A methionine on a strand of the target sits at the centre of this site, an exposed greasy residue that several parts of the binder reach at once. The target is primosomal replication protein N from Pseudomonadota, and the binder is a nanobody. Every structure and every outcome below was computed: the effect of each swap was judged from how a structure prediction model rated the interface, and nothing was measured at the bench.

Target sequence: MSRRTLGTNLLVIDGEVVQIETLRYTPAGIPLLSFVLRHLSEQVEAGMQRRVECDVNAMVMGPLAEKSQSIKVGEFVKASGFLAKRSLKSTQLVMHINTLDAI

Starting nanobody sequence: QVQLVETGGGLVQAGGSLRLSCAASGNTSFLLMMGWFRQAPGKQRELVAAIYVNGRIDYADSVKGRFTISRDNTKGSVYLQMNSLKPEDTAVYYCAAILFDDEGEVVDYWGRGTQVTVSS

Predicted complex (target, then binder):
Amino acid sequence: MSRRTLGTNLLVIDGEVVQIETLRYTPAGIPLLSFVLRHLSEQVEAGMQRRVECDVNAMVMGPLAEKSQSIKVGEFVKASGFLAKRSLKSTQLVMHINTLDAI
Amino acid sequence: QVQLVETGGGLVQAGGSLRLSCAASGNTSFLLMMGWFRQAPGKQRELVAAIYVNGRIDYADSVKGRFTISRDNTKGSVYLQMNSLKPEDTAVYYCAAILFDDEGEVVDYWGRGTQVTVSS
């Protein structure tokens, strides 16, 4: 049933595409693209510089997925979206892409 | 397990309006998208409008500017406001939901459909 949906969940991150799956379609015919972003940055935490490296599993649906299928491994992108589990049993997070731009 | 029930179809004159409603029940915790599809006799089912969990909305080119999809987050209902209806819009309209199942696979659920008939 309906729930409050006012929680904040926003991720903005850039990275290199290190894996990308072939564009596929749900049974309903909605385009779906999955890929992995490798993020590298230096961040300041409590006044100290720290190096950050992580891989982010990402997915995009709809026309943006079709527009993005030409992205190749090795390209750098900037993405925005939100994080969610794939299922109740999963320990993996997936970034659901709202925007995706080559940089 | 998700059940979808469409209401609001009917017969309308060209130029008229209809509002379709889709009520969802069951577990929608891993919802990815809800939307409306239509199928006219002898044609393949086509997407009409989609609203994604991230808030993005897509429309088929043939309905842009005439149809508006919206969602009531408190009820989990999805609506399709159809204005300036044309005979070409005559079809059975289906509500659909796409979500992750318990194993993390992308699955879709469909309503039984509601008939929209636009007379010339």

Residues are numbered sequentially along each chain, not by an antibody scheme.

The methionine is the target's M61. In the starting design, the nanobody's L32, Y52 and I98 all packed against it, and the side chain of R56 hydrogen-bonded to its backbone. Around it lay several smaller neighbourhoods. F30 of the nanobody covered the target's K85, R86, S87 and L88; F100 sat on M59 and R86; N54 met F82, I97 and N98; and D108 lay against P27. The framework residues F37, L47 and W110 added contacts to A28 and I30.

Each swap was made on the best design so far, called the reference. A swap was carried forward only if it was predicted to improve on that reference.

## Trial 1: Y to F at position 52

Y52 sits in CDR2, where its ring packed on the target's M61. The swap kept the aromatic ring and removed only the hydroxyl group.

Predicted affinity decreased, and the reference stayed as it was. The model did not place the phenylalanine reliably, so its contacts cannot be read. Since the hydroxyl is the only difference, it probably mattered, though the old contacts do not show how.

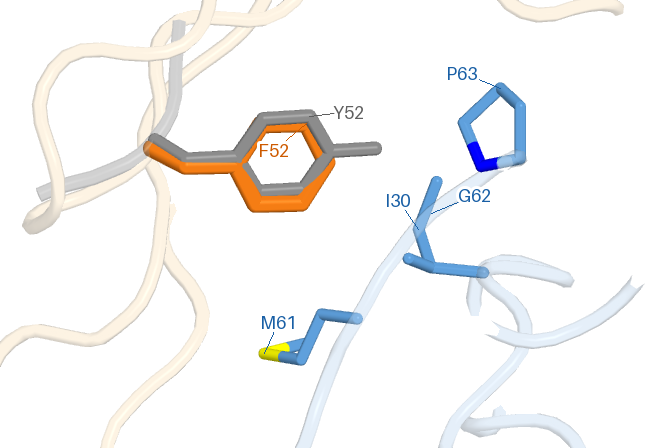
Y to F at position 52, with the old side chain in gray, the new one in orange and target residues including I30, M61 and P63 in blue. Here and below, any dashes link polar atoms that lie close in one sampled model; the description keeps to bonds found in a majority of the models.

## Trial 2: Y to R at position 52

The same CDR2 tyrosine, still packed on M61, was next replaced by arginine, which is long, flexible and positively charged.

This swap too was predicted to be damaging, and Y52 was kept. No dependable position emerged for the arginine. A likely reason is that a charged chain is a poor substitute for an aromatic ring against a greasy methionine.

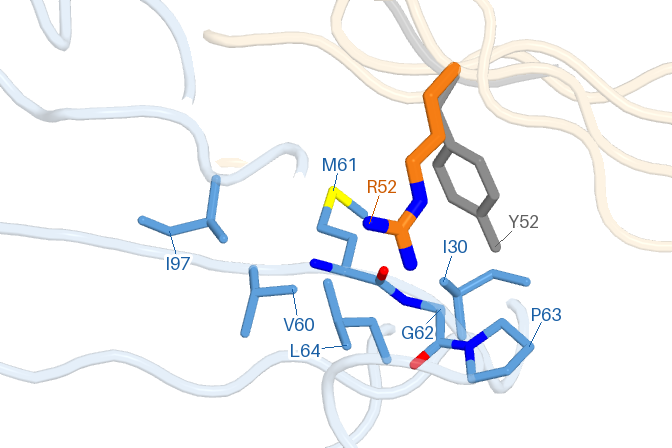
Y to R at position 52, laid onto the earlier design's pose, near the target's I30, M61, P63 and L64.

## Trial 3: G to P at position 104

G104 is in CDR3 and made only marginal contact with the target's R86 and S87. Proline adds a ring that stiffens the backbone.

Despite that light contact, predicted affinity decreased, and the glycine stayed. The proline's placement was too uncertain to interpret. The loop may need the freedom or the slimness that glycine gives it here.

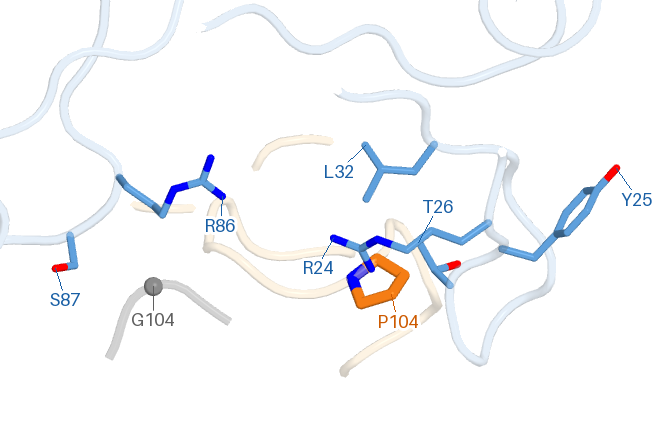
G to P at position 104, laid onto the earlier design's pose, near the target's R86 and S87.

## Trial 4: E to R at position 103

E103, the CDR3 neighbour of G104, only grazed the target's S87. The swap reversed its charge from negative to positive.

It was predicted to be tolerated, with affinity essentially level, so the reference did not change. The arginine also did no more than graze S87. Elsewhere, L32 gained contact with M59 and Y52 with I30, while N54 lost its packing on F82. A side chain this lightly engaged probably has little influence, whatever its charge.

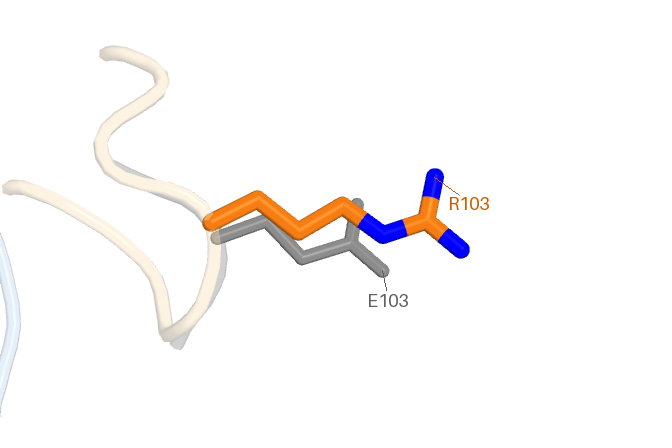
E to R at position 103, a position with no target residue close enough to be drawn.

## Trial 5: L to Y at position 32

L32 belongs to CDR1 and packed on the target's M61. Tyrosine is larger and brings a hydroxyl group.

Predicted affinity fell, and L32 was retained. The model settled on no trustworthy position for the tyrosine. The extra size may simply not fit in a place that suited leucine.

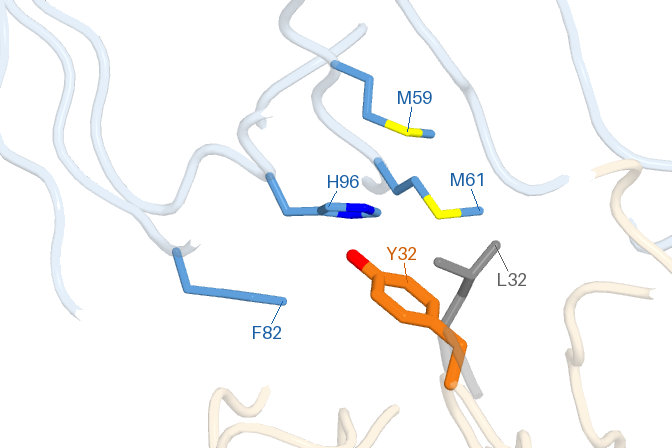
L to Y at position 32, near the target's M59, M61, F82 and H96.

## Trial 6: V to L at position 106

V106, in CDR3, packed on the target's T26. Leucine is just as greasy and only one carbon longer, which makes this a narrow test of size and shape.

The swap was predicted to be damaging, and valine remained in the reference. Where the leucine would sit was left unclear. As polarity barely changed, the added bulk is the likeliest cause.

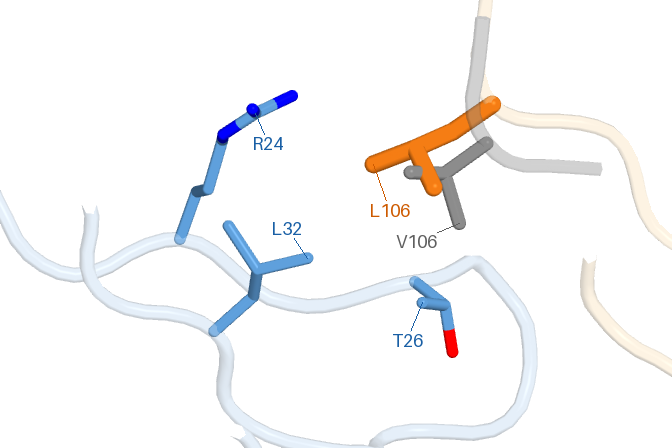
V to L at position 106, near the target's R24, T26 and L32.

## Trial 7: R to Y at position 56

R56 lies in CDR2, and its side chain hydrogen-bonded to the backbone of the target's M61. Tyrosine removed the positive charge and offered an aromatic ring instead.

Predicted affinity was unchanged, and R56 stayed in the reference. The tyrosine packed on L64 but no longer made the hydrogen bond to M61, while Y52 gained contact with I30. Greasy contact seems to have made up for the lost polar one.

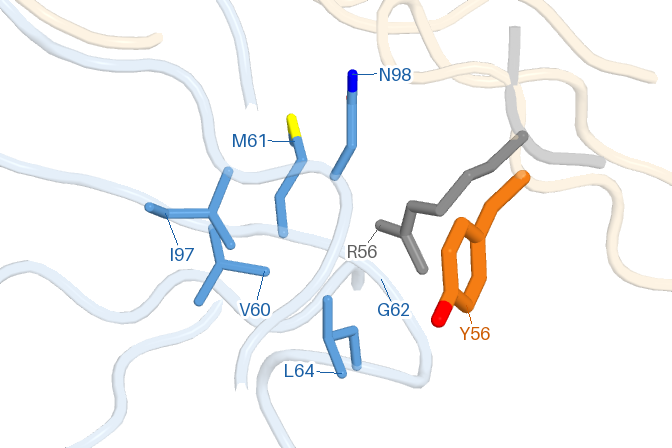
R to Y at position 56, near the target's M61, L64, I97 and N98.

## Trial 8: L to H at position 32

Attention returned to the CDR1 leucine on M61. Histidine is similar in bulk but polar, and the target has a histidine of its own, H96, close by.

This swap was predicted to be damaging, so the leucine was kept. The new side chain had no clear resting place in the model. Swapping a greasy side chain for a polar one beside methionine is the probable cost.

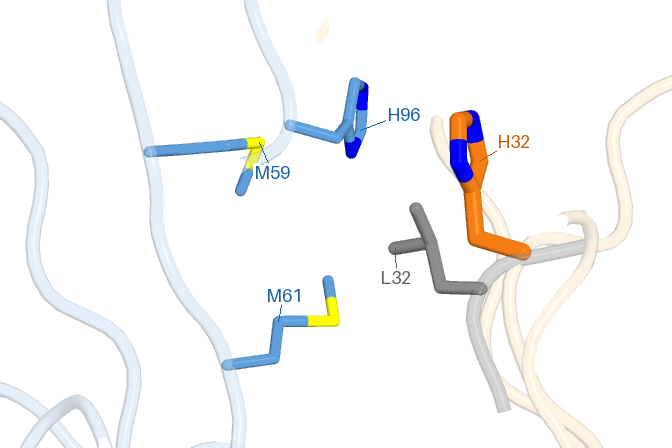
L to H at position 32, near the target's M59, M61 and H96.

## Trial 9: F to E at position 100

F100, in CDR3, packed on the target's M59 and R86. Glutamate gave up the aromatic ring for a negative charge, which could in principle attract the positive R86.

Predicted affinity decreased, and F100 was kept. The glutamate could not be positioned with confidence, so no pairing with R86 can be claimed. Losing the greasy surface against M59 probably outweighed any attraction between charges.

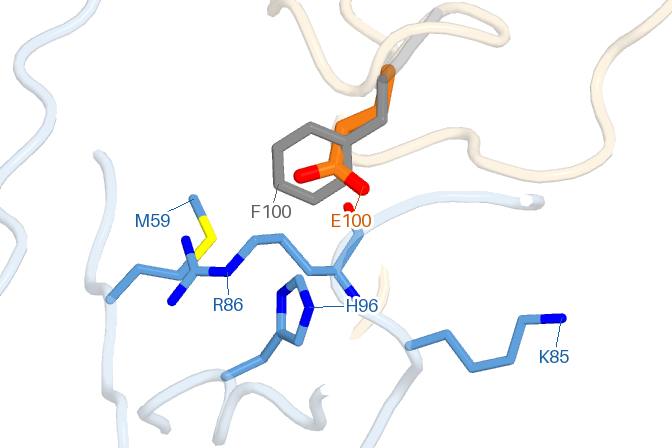
F to E at position 100, near the target's M59, K85, R86 and H96.

## Trial 10: F to Q at position 30

F30, in CDR1, covered four target residues in a row: K85, R86, S87 and L88. Glutamine is polar and has no ring.

The outcome was a predicted loss of affinity, leaving F30 in the reference. The model was unsure where the glutamine belonged. A polar chain probably cannot replace the broad greasy contact that phenylalanine made, particularly against L88.

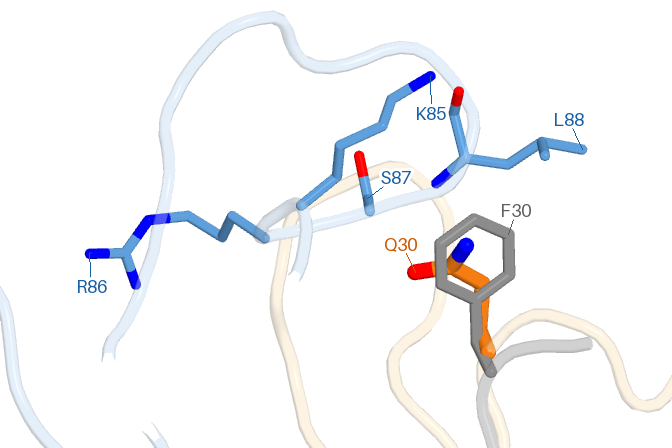
F to Q at position 30, near the target's K85, R86, S87 and L88.

## Trial 11: D to I at position 108

D108, near the end of CDR3, packed on the target's P27. Isoleucine exchanged its negative charge for a branched, greasy side chain, which might seem a natural partner for a proline.

The swap was predicted to be damaging, and the aspartate stayed. The isoleucine's position was not resolved. The acidic group may therefore have been worth more than its single packing contact suggested.

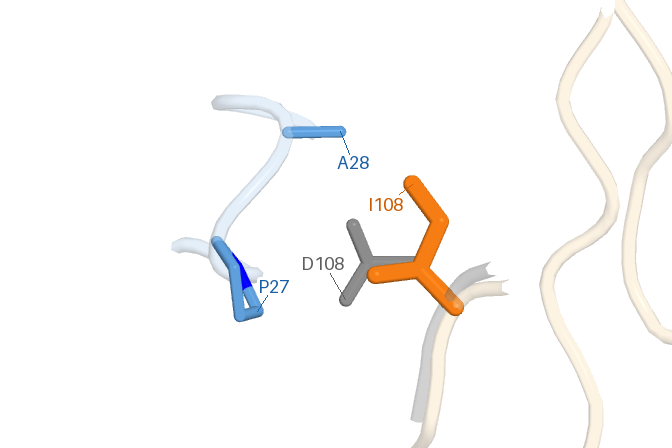
D to I at position 108, near the target's P27 and A28.

## Trial 12: N to W at position 54

N54, in CDR2, was among the busiest residues of the interface. It packed on the target's F82 and N98, and its side chain hydrogen-bonded to N98 and to the backbone of I97. Tryptophan offered a far larger, mostly greasy surface.

Predicted affinity decreased, and N54 was retained. The bulky ring system was given no reliable position. It was probably too large for the space asparagine had filled.

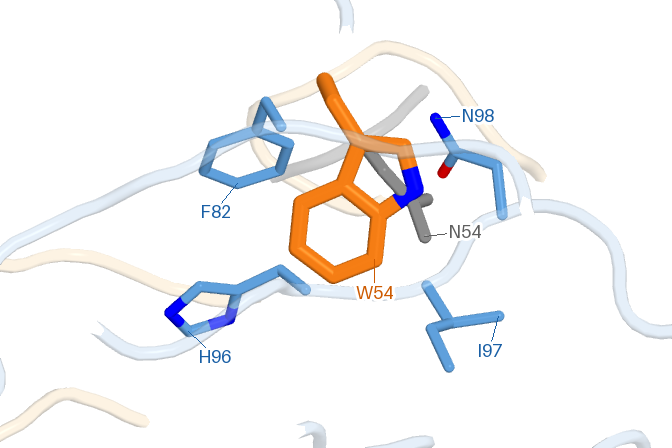
N to W at position 54, near the target's F82, H96, I97 and N98.

## Trial 13: D to W at position 108

The CDR3 aspartate on P27 was tried again, this time with tryptophan, whose flat ring system can often stack well on proline.

It too was predicted to be damaging, and D108 remained. No stacking on P27 can be claimed, because the tryptophan's placement was uncertain. As with isoleucine, the lost negative charge is a plausible cause.

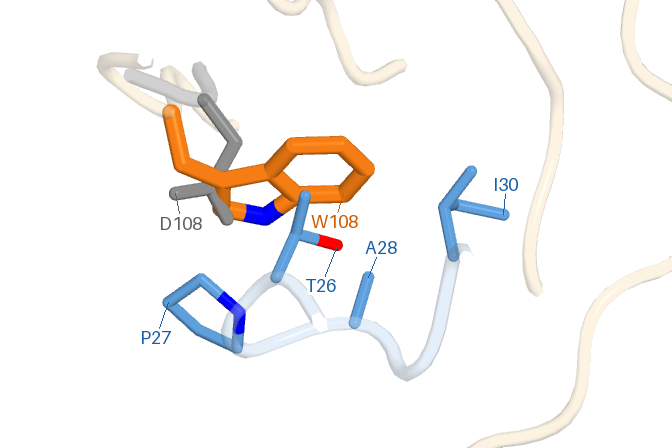
D to W at position 108, near the target's T26, P27, A28 and I30.

## Trial 14: F to L at position 30

The CDR1 phenylalanine over K85, R86, S87 and L88 was replaced by leucine, which is smaller and has no ring but is still greasy.

This swap was predicted to be tolerated, with no real change in affinity, and F30 stayed in the reference. Leucine kept the contacts with S87 and L88 but gave up those with K85 and R86, while L32 gained contact with M59. Greasy character seems to count for more here than the aromatic ring.

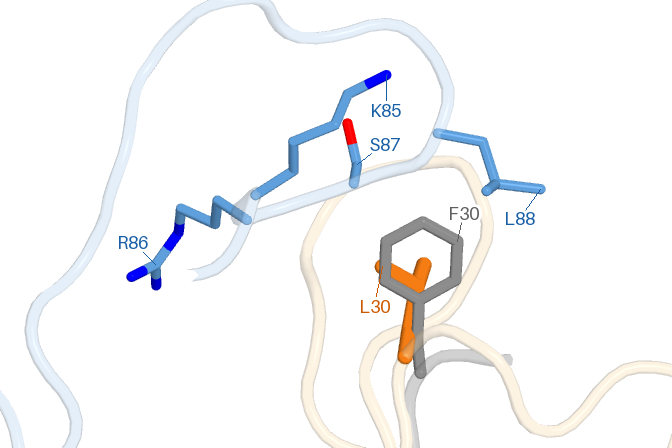
F to L at position 30, near the target's K85, R86, S87 and L88.

## Trial 15: R to Q at position 56

R56, the CDR2 residue whose side chain hydrogen-bonded to the backbone of M61, was swapped for glutamine, which is shorter and uncharged but still able to hydrogen-bond.

Predicted affinity increased, and Q56 was carried forward into a new reference. Glutamine kept the hydrogen bond to the M61 backbone, added one to the backbone of L64 and packed on L64 as well. Nearby, L32 gained M59, and Y52 gained I30 and P63, while N54 lost F82. Losing the charge cannot be the whole story, since tyrosine was neutral too; the likelier advantage is being neutral while still hydrogen-bonding.

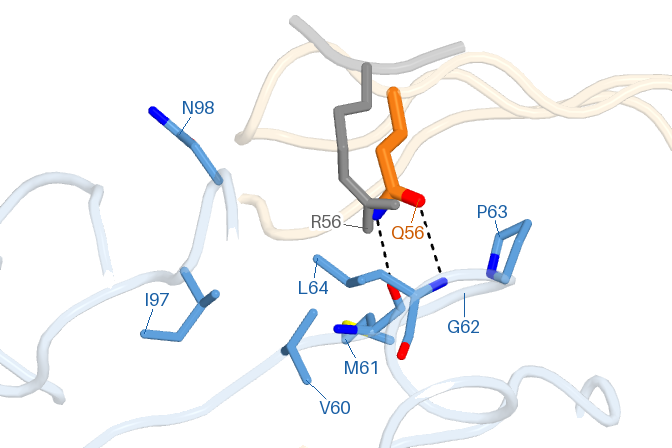
R to Q at position 56, near the target's M61, L64, I97 and N98.

## Trial 16: G to R at position 104

In the new reference, the backbone of G104 in CDR3 hydrogen-bonded to the target's R86. Arginine put a long, positively charged side chain at this spot.

The swap was predicted to be severely damaging, with a large drop in affinity, and the glycine stayed. The arginine found no credible position. Proline had also failed to help here, so added bulk of any kind may be the problem, perhaps made worse by like charges near R86.

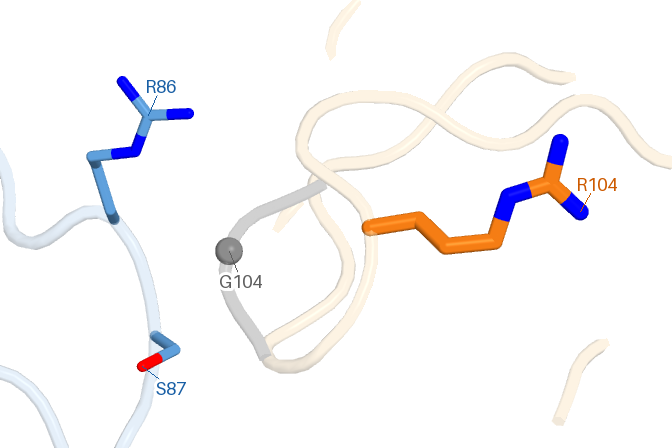
G to R at position 104, laid onto the earlier design's pose, near the target's R86 and S87.

## Trial 17: D to E at position 108

In the reference, D108 packed on the target's P27, and its side chain hydrogen-bonded to the backbone of A28. Glutamate kept the negative charge and lengthened the side chain by one carbon.

It was predicted to be advantageous, and E108 joined Q56 in the reference. The glutamate kept both contacts, added a hydrogen bond to T26 and also packed on A28. The extra reach, with the charge preserved, is the probable reason.

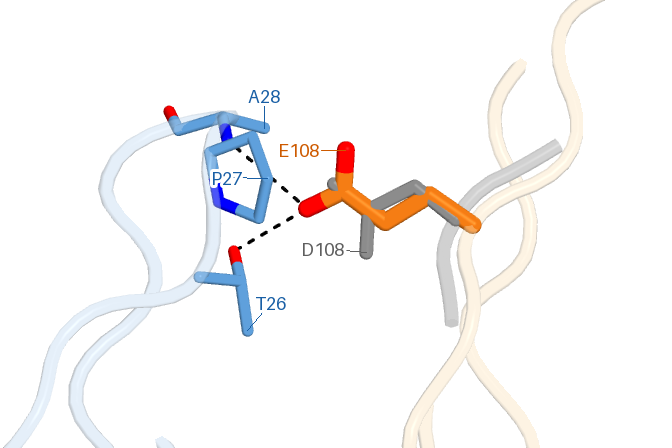
D to E at position 108, near the target's T26, P27 and A28.

## Trial 18: L to Q at position 32

L32 of CDR1 now packed on both M59 and M61. Glutamine is close to leucine in size but polar, with H96 of the target near enough to be a possible partner.

Predicted affinity decreased, and leucine was kept. This time the contacts were readable: glutamine hydrogen-bonded to H96 and still touched M61, but lost M59. Further away, F30 and F100 both lost R86, while V106 gained T26. One new hydrogen bond probably did not repay the lost greasy contact.

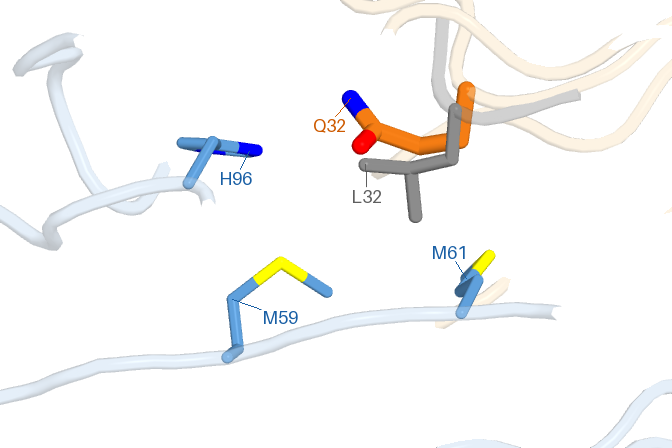
L to Q at position 32, near the target's M59, M61 and H96.

## Trial 19: N to V at position 54

In the reference, the side chain of N54 in CDR2 hydrogen-bonded to the backbone of I97 and packed on N98. Valine is compact and greasy, and it cannot make that hydrogen bond.

Predicted affinity increased, and V54 was carried forward alongside Q56 and E108. Valine packed on F82, H96, I97 and N98. Q56 shifted as well, leaving L64 and hydrogen-bonding to both the side chain and the backbone of N98. Wider greasy contact from a small side chain probably outweighed the lost hydrogen bond, although the change at Q56 may have contributed.

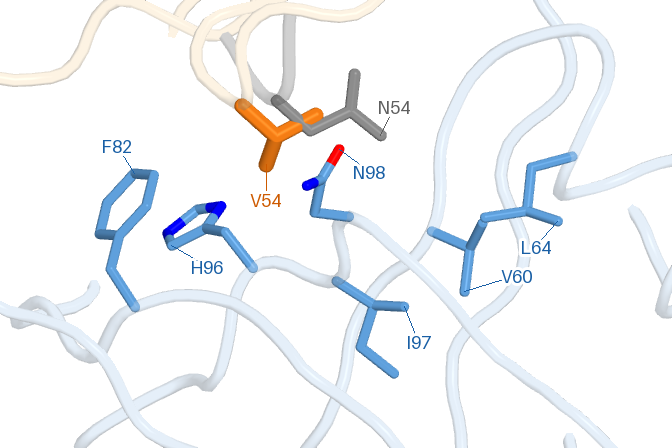
N to V at position 54, near the target's F82, H96, I97 and N98.

The best design overall carries Q56, E108 and V54, and its predicted affinity is far above that of the starting nanobody. The model is only moderately confident in its interface.

Final nanobody sequence: QVQLVETGGGLVQAGGSLRLSCAASGNTSFLLMMGWFRQAPGKQRELVAAIYVVGQIDYADSVKGRFTISRDNTKGSVYLQMNSLKPEDTAVYYCAAILFDDEGEVVEYWGRGTQVTVSS

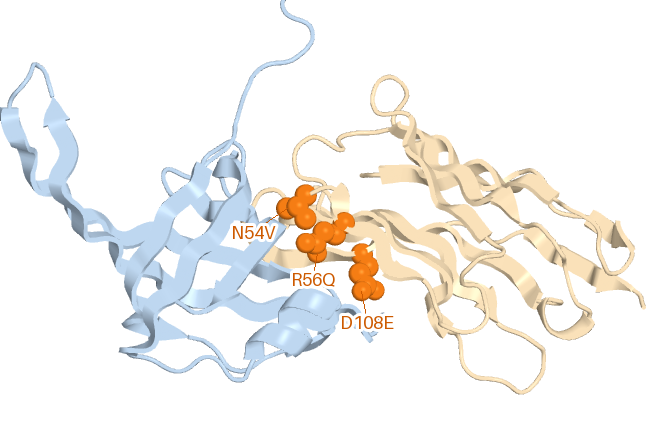
The whole final complex, with the target in pale blue, the nanobody in pale orange and the changed side chains at positions 54, 56 and 108 as orange spheres.

## What this target wants from a binder

The predictions favor a greasy centre with well-placed polar groups around it. Against the target's M59 and M61, position 32 should stay leucine: tyrosine, histidine and glutamine were all predicted to be worse. Position 52 should stay tyrosine, since even losing its hydroxyl was costly. F100 also belongs to this core, though only glutamate was tried in its place.

Over K85 to L88, position 30 needs a greasy side chain; phenylalanine and leucine scored alike, while glutamine did not hold up. Near F82 and I97, position 54 favors something small and greasy, with valine ahead of asparagine and tryptophan apparently too large. Beside it, position 56 suits a neutral side chain that can hydrogen-bond, and glutamine did better than arginine or tyrosine.

At T26, P27 and A28, position 108 wants a negative charge with reach: glutamate beat aspartate, and both greasy replacements lost out. V106 seems to have little room to grow. Position 104 should remain glycine, while position 103 appears free to vary.

The things to avoid are polar or charged groups facing the methionines, bulk at positions 54, 104 and 106, and the loss of the acid at 108. Several residues that touch the target, including M33, I98, D102 and W110, were never varied, so their importance is inferred only from their modelled contacts. Whether any of these designs binds in reality remains to be tested.